# Reshaping a nanobody against a bacterial SelT/SelW/SelH family protein

A tryptophan on a helix was the landmark of this site on the target, a bacterial SelT/SelW/SelH family protein. The binder was a nanobody. All structures and binding effects described here were predicted by computer, not measured at the bench.

Target sequence: MADWKMEAEIEYCVPCGYANLAAWMTSELFQAAGTAIAISLKPGVAGAFKVTVDNQVLWDKKEQGKSPDVMEAKELKAKVINMLESLTKV

Starting nanobody: EVQLVESGGGLVQPGGSLTLSCAASGFTVGIEAMAWYRQAPGKKRELVAGIVPGDITSYMDSVKGRFTISRDNAKNSVYLQMNSLRAEDTAVYYCAASIVALGGRTYWGQGTLVTVSS

The two are predicted to dock like this:
Amino acid sequence: MADWKMEAEIEYCVPCGYANLAAWMTSELFQAAGTAIAISLKPGVAGAFKVTVDNQVLWDKKEQGKSPDVMEAKELKAKVINMLESLTKV
Amino acid sequence: EVQLVESGGGLVQPGGSLTLSCAASGFTVGIEAMAWYRQAPGKKRELVAGIVPGDITSYMDSVKGRFTISRDNAKNSVYLQMNSLRAEDTAVYYCAASIVALGGRTYWGQGTLVTVSS
Repeated sequence: MADWKMEAEIEYCVPCGYANLAAWMTSELFQAAGTAIAISLKPGVAGAFKVTVDNQVLWDKKEQGKSPDVMEAKELKAKVINMLESLTKV
Repeated sequence: EVQLVESGGGLVQPGGSLTLSCAASGFTVGIEAMAWYRQAPGKKRELVAGIVPGDITSYMDSVKGRFTISRDNAKNSVYLQMNSLRAEDTAVYYCAASIVALGGRTYWGQGTLVTVSS
């Protein structure tokens, strides 16, 4: 059985051509949590870019007004690391 | 093999301009996250500018309006245009890439020195 501890979903704008942006975000989350995070890519409507981990929305383009950049990805990684640490503490 | 080769550094007077270049091989620049970092003597390496797929750019506050990151996919290269240079911009500048197909590992160039002095 797979034994990941967290689930992420990245919804991305298909008409925007954001598939590569979404792929990049998967590699950032993988760097943060490795095999402890299962990551799904979901084709979305125009204007969509949303990163959700275990029902927590870490990024939503609708709310932020933009897609995440390199510096914002570092902040997202830090949040995921903290979430994982919370799940693995005794 | 992944290589990043920086060039374009040098000595320049305050208020001057330089263009840094990063020639990449072993991967496609246009679909990866690319960044410029700098490290001044005795300081930690800091992120200066980044560009991700979709040409979404970001800059540290102190360089906004003065520096521009761009890429040329035909030349598989990334650039940093530096205008209105100040003494505090003196550093070794590094090109960096985070490559999705290689697990998002960060690869670094060897650096190019920029010196801004009167």

Numbering runs sequentially along each chain, without an antibody scheme. Initially, target W24 was surrounded by binder A33 from CDR1, V52 and P53 from CDR2, and V100 from CDR3. Every swap was made in the binder, starting from the best design so far, called the baseline.

Mutant 1. V52->S, Y59->W and V100->Y came together. V52 had rested against target L21, W24 and V70, Y59 had grazed M71, and V100 had covered A23, W24 and S27. After these swaps, predicted affinity was far lower. No reliable complex emerged, possibly because both valines' nonpolar contacts were disturbed at once.

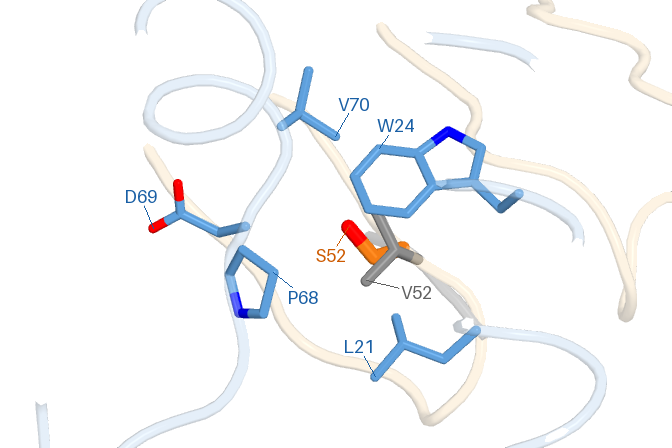
V52->S near target L21, W24 and V70, with the old side chain gray, the new one orange and target residues blue. Here and below, any dashes link polar atoms that lie close in one sampled model; the text follows the consensus of the predictions, so the two can differ.

Mutant 2. A33->V enlarged a residue in contact with target W24, while I56->Y replaced a CDR2 residue lying against target L21 and D69. The pair was predicted to be strongly detrimental to binding. The binder could not be placed confidently, and added bulk at either position may have been responsible.

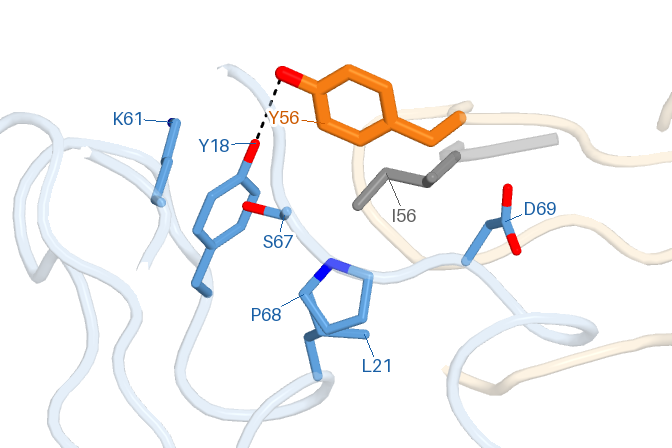
I56->Y near target L21, S67 and D69.

Mutant 3. S58->I and Y59->W changed CDR2 neighbors that had leaned on target D69 and brushed M71, respectively. Modelled recognition of the target was much poorer. The arrangement was uncertain, but a branched hydrocarbon may have suited the acidic D69 less than serine did.

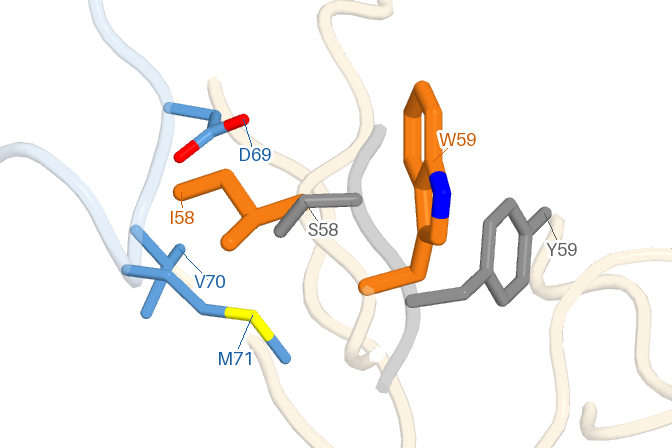
S58->I and Y59->W overlaid on the baseline pose, near target D69 and M71.

Mutant 4. V52->F, P53->L and I56->F altered three contacts with target L21. V52 had also met target W24 and V70, P53 had met N20 and W24, and I56 had met D69. The complex was predicted to be far looser than the baseline's. No dependable structure resulted, perhaps because three larger side chains overfilled the space.

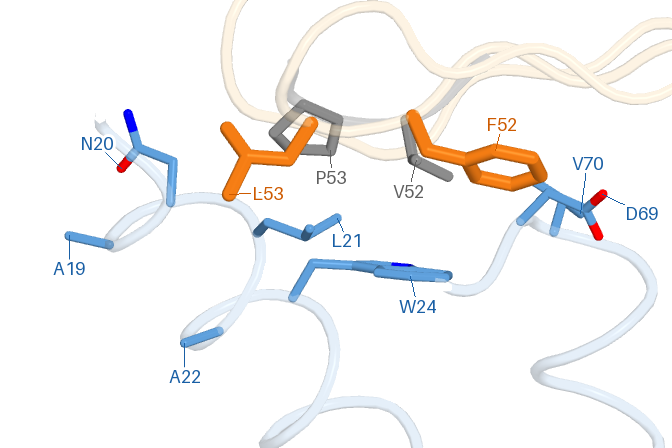
V52->F and P53->L overlaid on the baseline pose, near target L21, W24 and V70.

Mutant 5. V100->Y and G104->D changed CDR3, where V100 had covered target A23, W24 and S27, and the G104 backbone had hydrogen-bonded to Q31. The predicted interaction suffered badly. New contacts were unresolved, though tyrosine's bulk or the loss of glycine's flexibility could have displaced the loop.

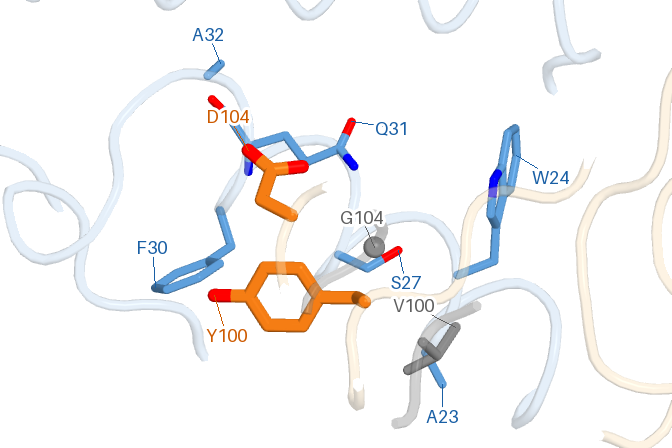
V100->Y and G104->D overlaid on the baseline pose, near target W24, S27 and Q31.

Mutant 6. Y59->L replaced a glancing contact with target M71, and G104->D again altered the partner of target Q31. The predicted effect was much weaker binding, with no trustworthy pose. Its appearance in two such mutants cast suspicion on G104->D, although neither isolated it.

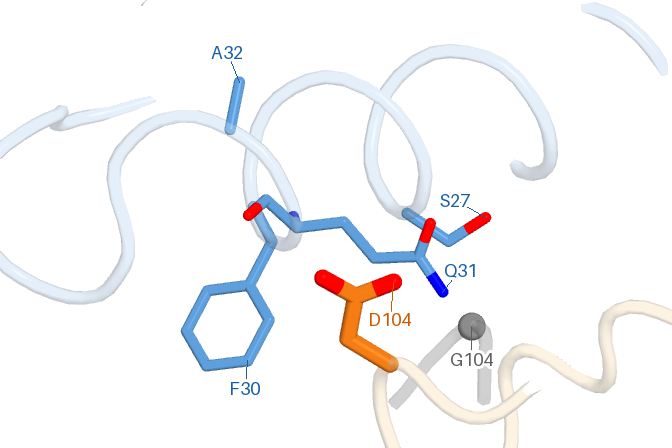
G104->D overlaid on the baseline pose, near target F30 and Q31.

Mutant 7. V52->N put an amide where valine had met target L21, W24 and V70, while G54->L added a side chain at a CDR2 position without a steady partner. Afterward, predicted affinity was higher, and this became the baseline. N52 stayed against target W24 and hydrogen-bonded to the P68 backbone, while L54 reached target Y18 and L21. Binder S58 and S98 gained hydrogen bonds to the target's M71 backbone and Q31, respectively, although I56 eased off target L21 and D69, and V100 off S27. Satisfying exposed backbone while covering nonpolar surface probably helped.

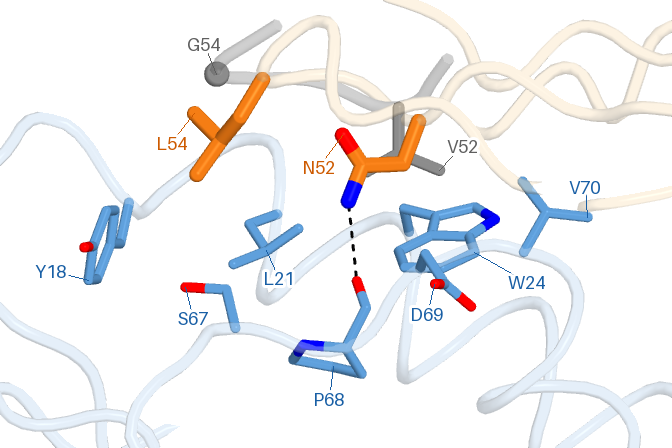
V52->N and G54->L near target Y18, L21, W24 and P68.

Mutant 8. L54->G removed the leucine from target Y18 and L21, and T57->P changed a CDR2 residue skimming target D69. Together they were predicted to be roughly neutral for binding, so the baseline stood. G54 only grazed L21, and P57 still skimmed D69. This suggested that N52 mattered more than L54, unless proline offset the loss.

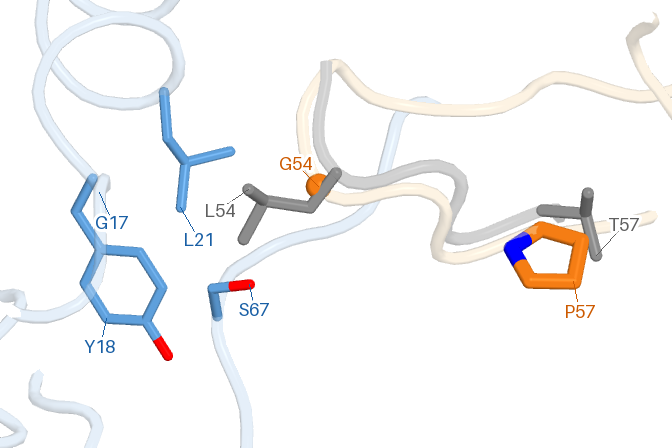
L54->G and T57->P near target Y18, L21 and S67.

Mutant 9. I51->V and T57->P altered faint CDR2 contacts with target V70 and D69, while S98->M replaced a CDR3 serine hydrogen-bonded to target Q31. Modelled recognition was better, and all three swaps entered the baseline. V51 and P57 remained peripheral, but M98 lay along target S27, E28 and Q31. A long, flexible side chain can cover the carbon portions of polar residues, making methionine a plausible but unproven contributor.

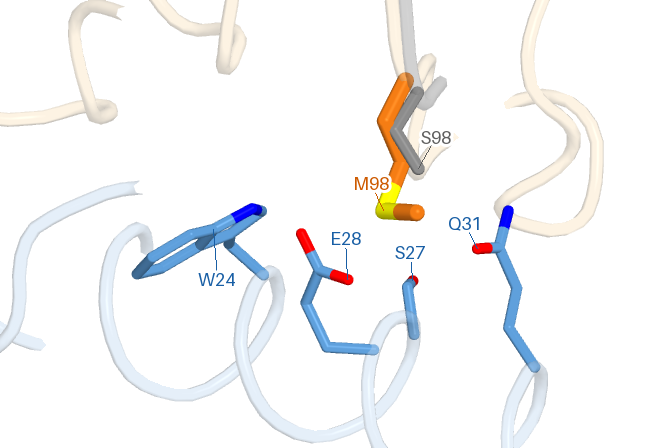
S98->M near target S27, E28 and Q31.

Mutant 10. L54->V shortened the side chain on target Y18 and L21, and I56->H replaced one now just brushing target S67 and D69. The complex was expected to be looser than the baseline's. V54 kept both partners and H56 gained a hydrogen bond to S67, so the contacts did not explain the decline.

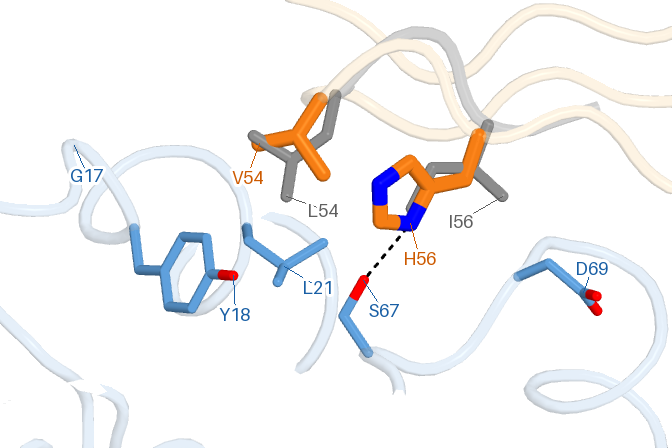
L54->V and I56->H near target Y18, L21 and S67.

Mutant 11. G50->M enlarged a CDR2 residue in marginal contact with target V70, while P53->S removed the ring resting on target N20 and W24. The computed interaction suffered severely, leaving no convincing pose. Methionine may have lacked room, or the loop may have needed proline's rigidity.

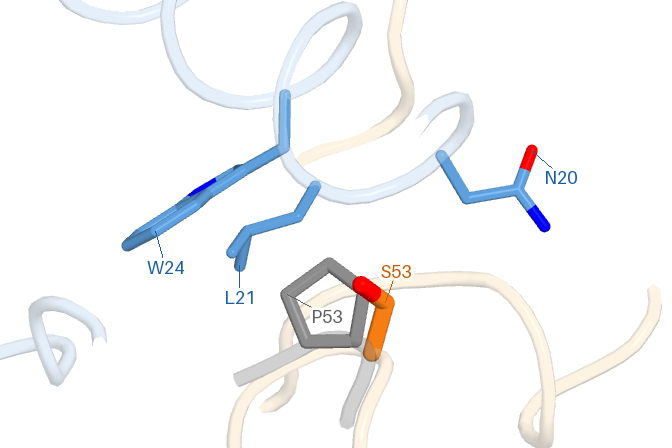
P53->S overlaid on the baseline pose, near target N20, L21 and W24.

Mutant 12. M34->A trimmed a CDR1 residue with no lasting target contact, and I56->T changed the light contact with target S67 and D69. The predicted effect was stronger binding, and both swaps joined the baseline. A34 and T56 merely grazed target V70 and D69, respectively. Elsewhere, binder E32 settled against target W24 and hydrogen-bonded to S27, framework L47 reached target K74, and V100 left target A23 and W24. The benefit therefore seemed indirect, perhaps from the loops resettling.

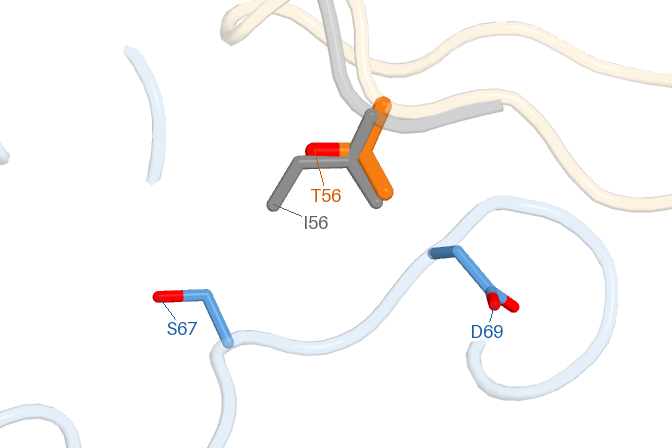
I56->T near target S67 and D69.

Mutant 13. A33->Y enlarged the alanine against target W24, while T56->R and Y59->M changed slight contacts with target D69 and M71. After these swaps, predicted affinity was far lower. Y33 touched target W24 and V70, R56 had no steady partner, and M59 still grazed M71. The binder's G104 backbone gained a hydrogen bond to target S27, but E32 lost its own, and M98 left target E28. Tyrosine may have pushed those neighbors out of place.

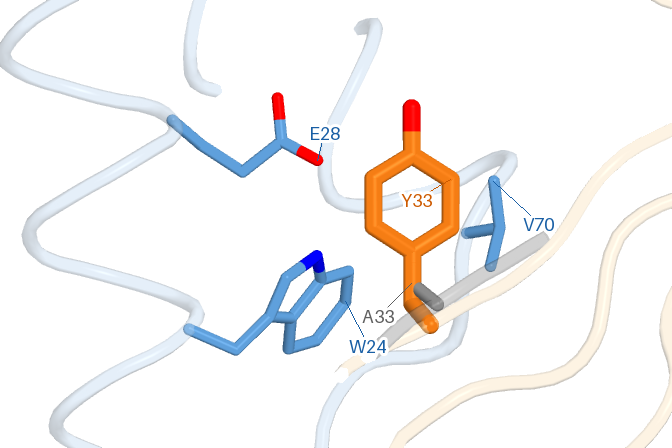
A33->Y near target W24, E28 and V70.

Mutant 14. P53->V, L54->Y and M98->D came together. P53 had rested on target L21 and W24, L54 on Y18 and L21, and M98 on S27, E28 and Q31. The combination was predicted to be highly detrimental to binding. No reliable structure emerged, but repulsion between the new aspartate and target E28 was one possible cause.

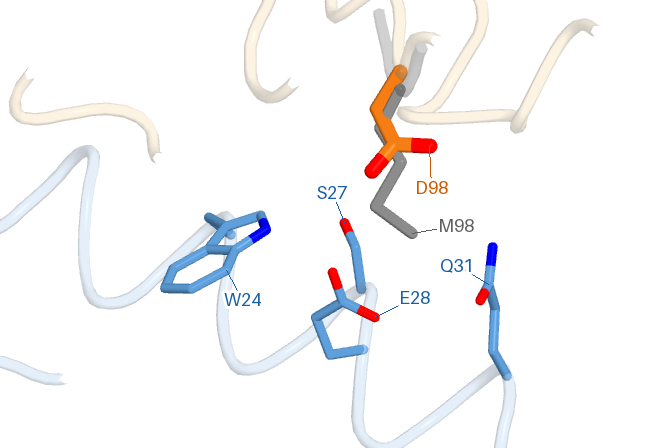
M98->D overlaid on the baseline pose, near target S27, E28 and Q31.

Mutant 15. Y59->W and the CDR3 swap R105->L changed residues at the fringes of target M71 and Q31, respectively. Modelled recognition was poorer. Both replacements stayed equally peripheral, so the contacts offered no explanation.

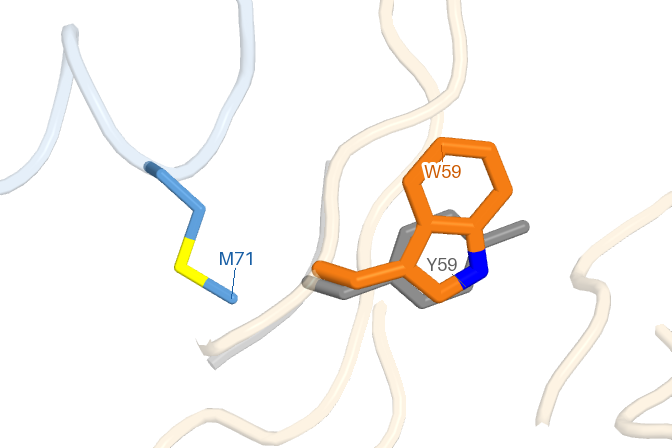
Y59->W near target M71.

Mutant 16. E32->Q, P53->M and G103->R spanned all three loops. E32 had met target W24 and hydrogen-bonded to S27, P53 had met L21 and W24, and G103 had lacked a stable partner. The complex was predicted to be much looser than the baseline's. Its geometry was uncertain, although losing proline may again have unsettled CDR2.

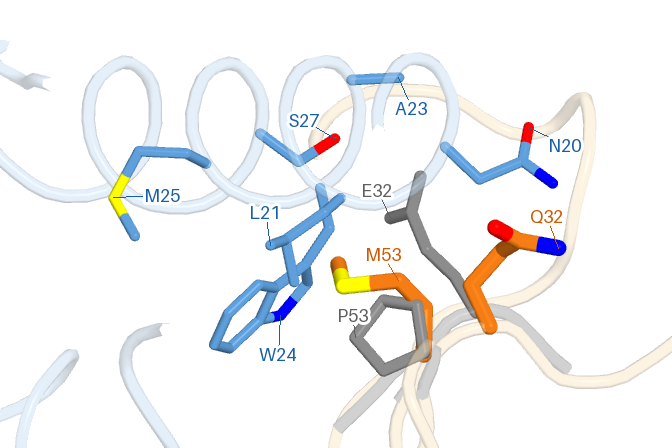
P53->M and E32->Q overlaid on the baseline pose, near target L21, W24 and S27.

The best design was mutant 12, predicted to bind far better than the start, with a confidently modelled interface. It carried M34->A, I51->V, V52->N, G54->L, I56->T, T57->P and S98->M.

Final nanobody: EVQLVESGGGLVQPGGSLTLSCAASGFTVGIEAAAWYRQAPGKKRELVAGVNPLDTPSYMDSVKGRFTISRDNAKNSVYLQMNSLRAEDTAVYYCAAMIVALGGRTYWGQGTLVTVSS

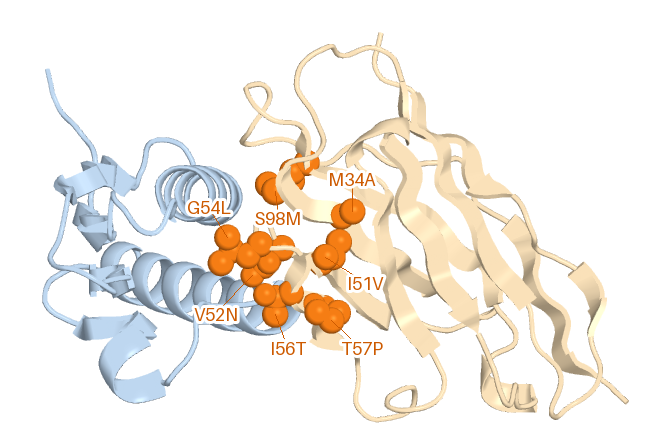
The final complex, with the target pale blue, the binder pale orange and side chains differing from the start as orange spheres.

The predictions favored a close fit around target W24, built from a small A33, a rigid P53, and polar E32 and N52, which also hydrogen-bonded to target S27 and the P68 backbone. Hydrophobic side chains covered the flanks: L47 on target V70, M71 and K74, M98 along S27, E28 and Q31, and the possibly dispensable L54 on Y18 and L21. The small polar binder residues S58 and T106 added hydrogen bonds to the target's M71 backbone and Q31.

The predictions disfavored mutants that enlarged binder A33, replaced P53 or Y59, put a ring or arginine at position 56, or introduced tyrosine at 100 or aspartate at 98 or 104. Because those swaps always had companions, each remained a caution rather than a rule.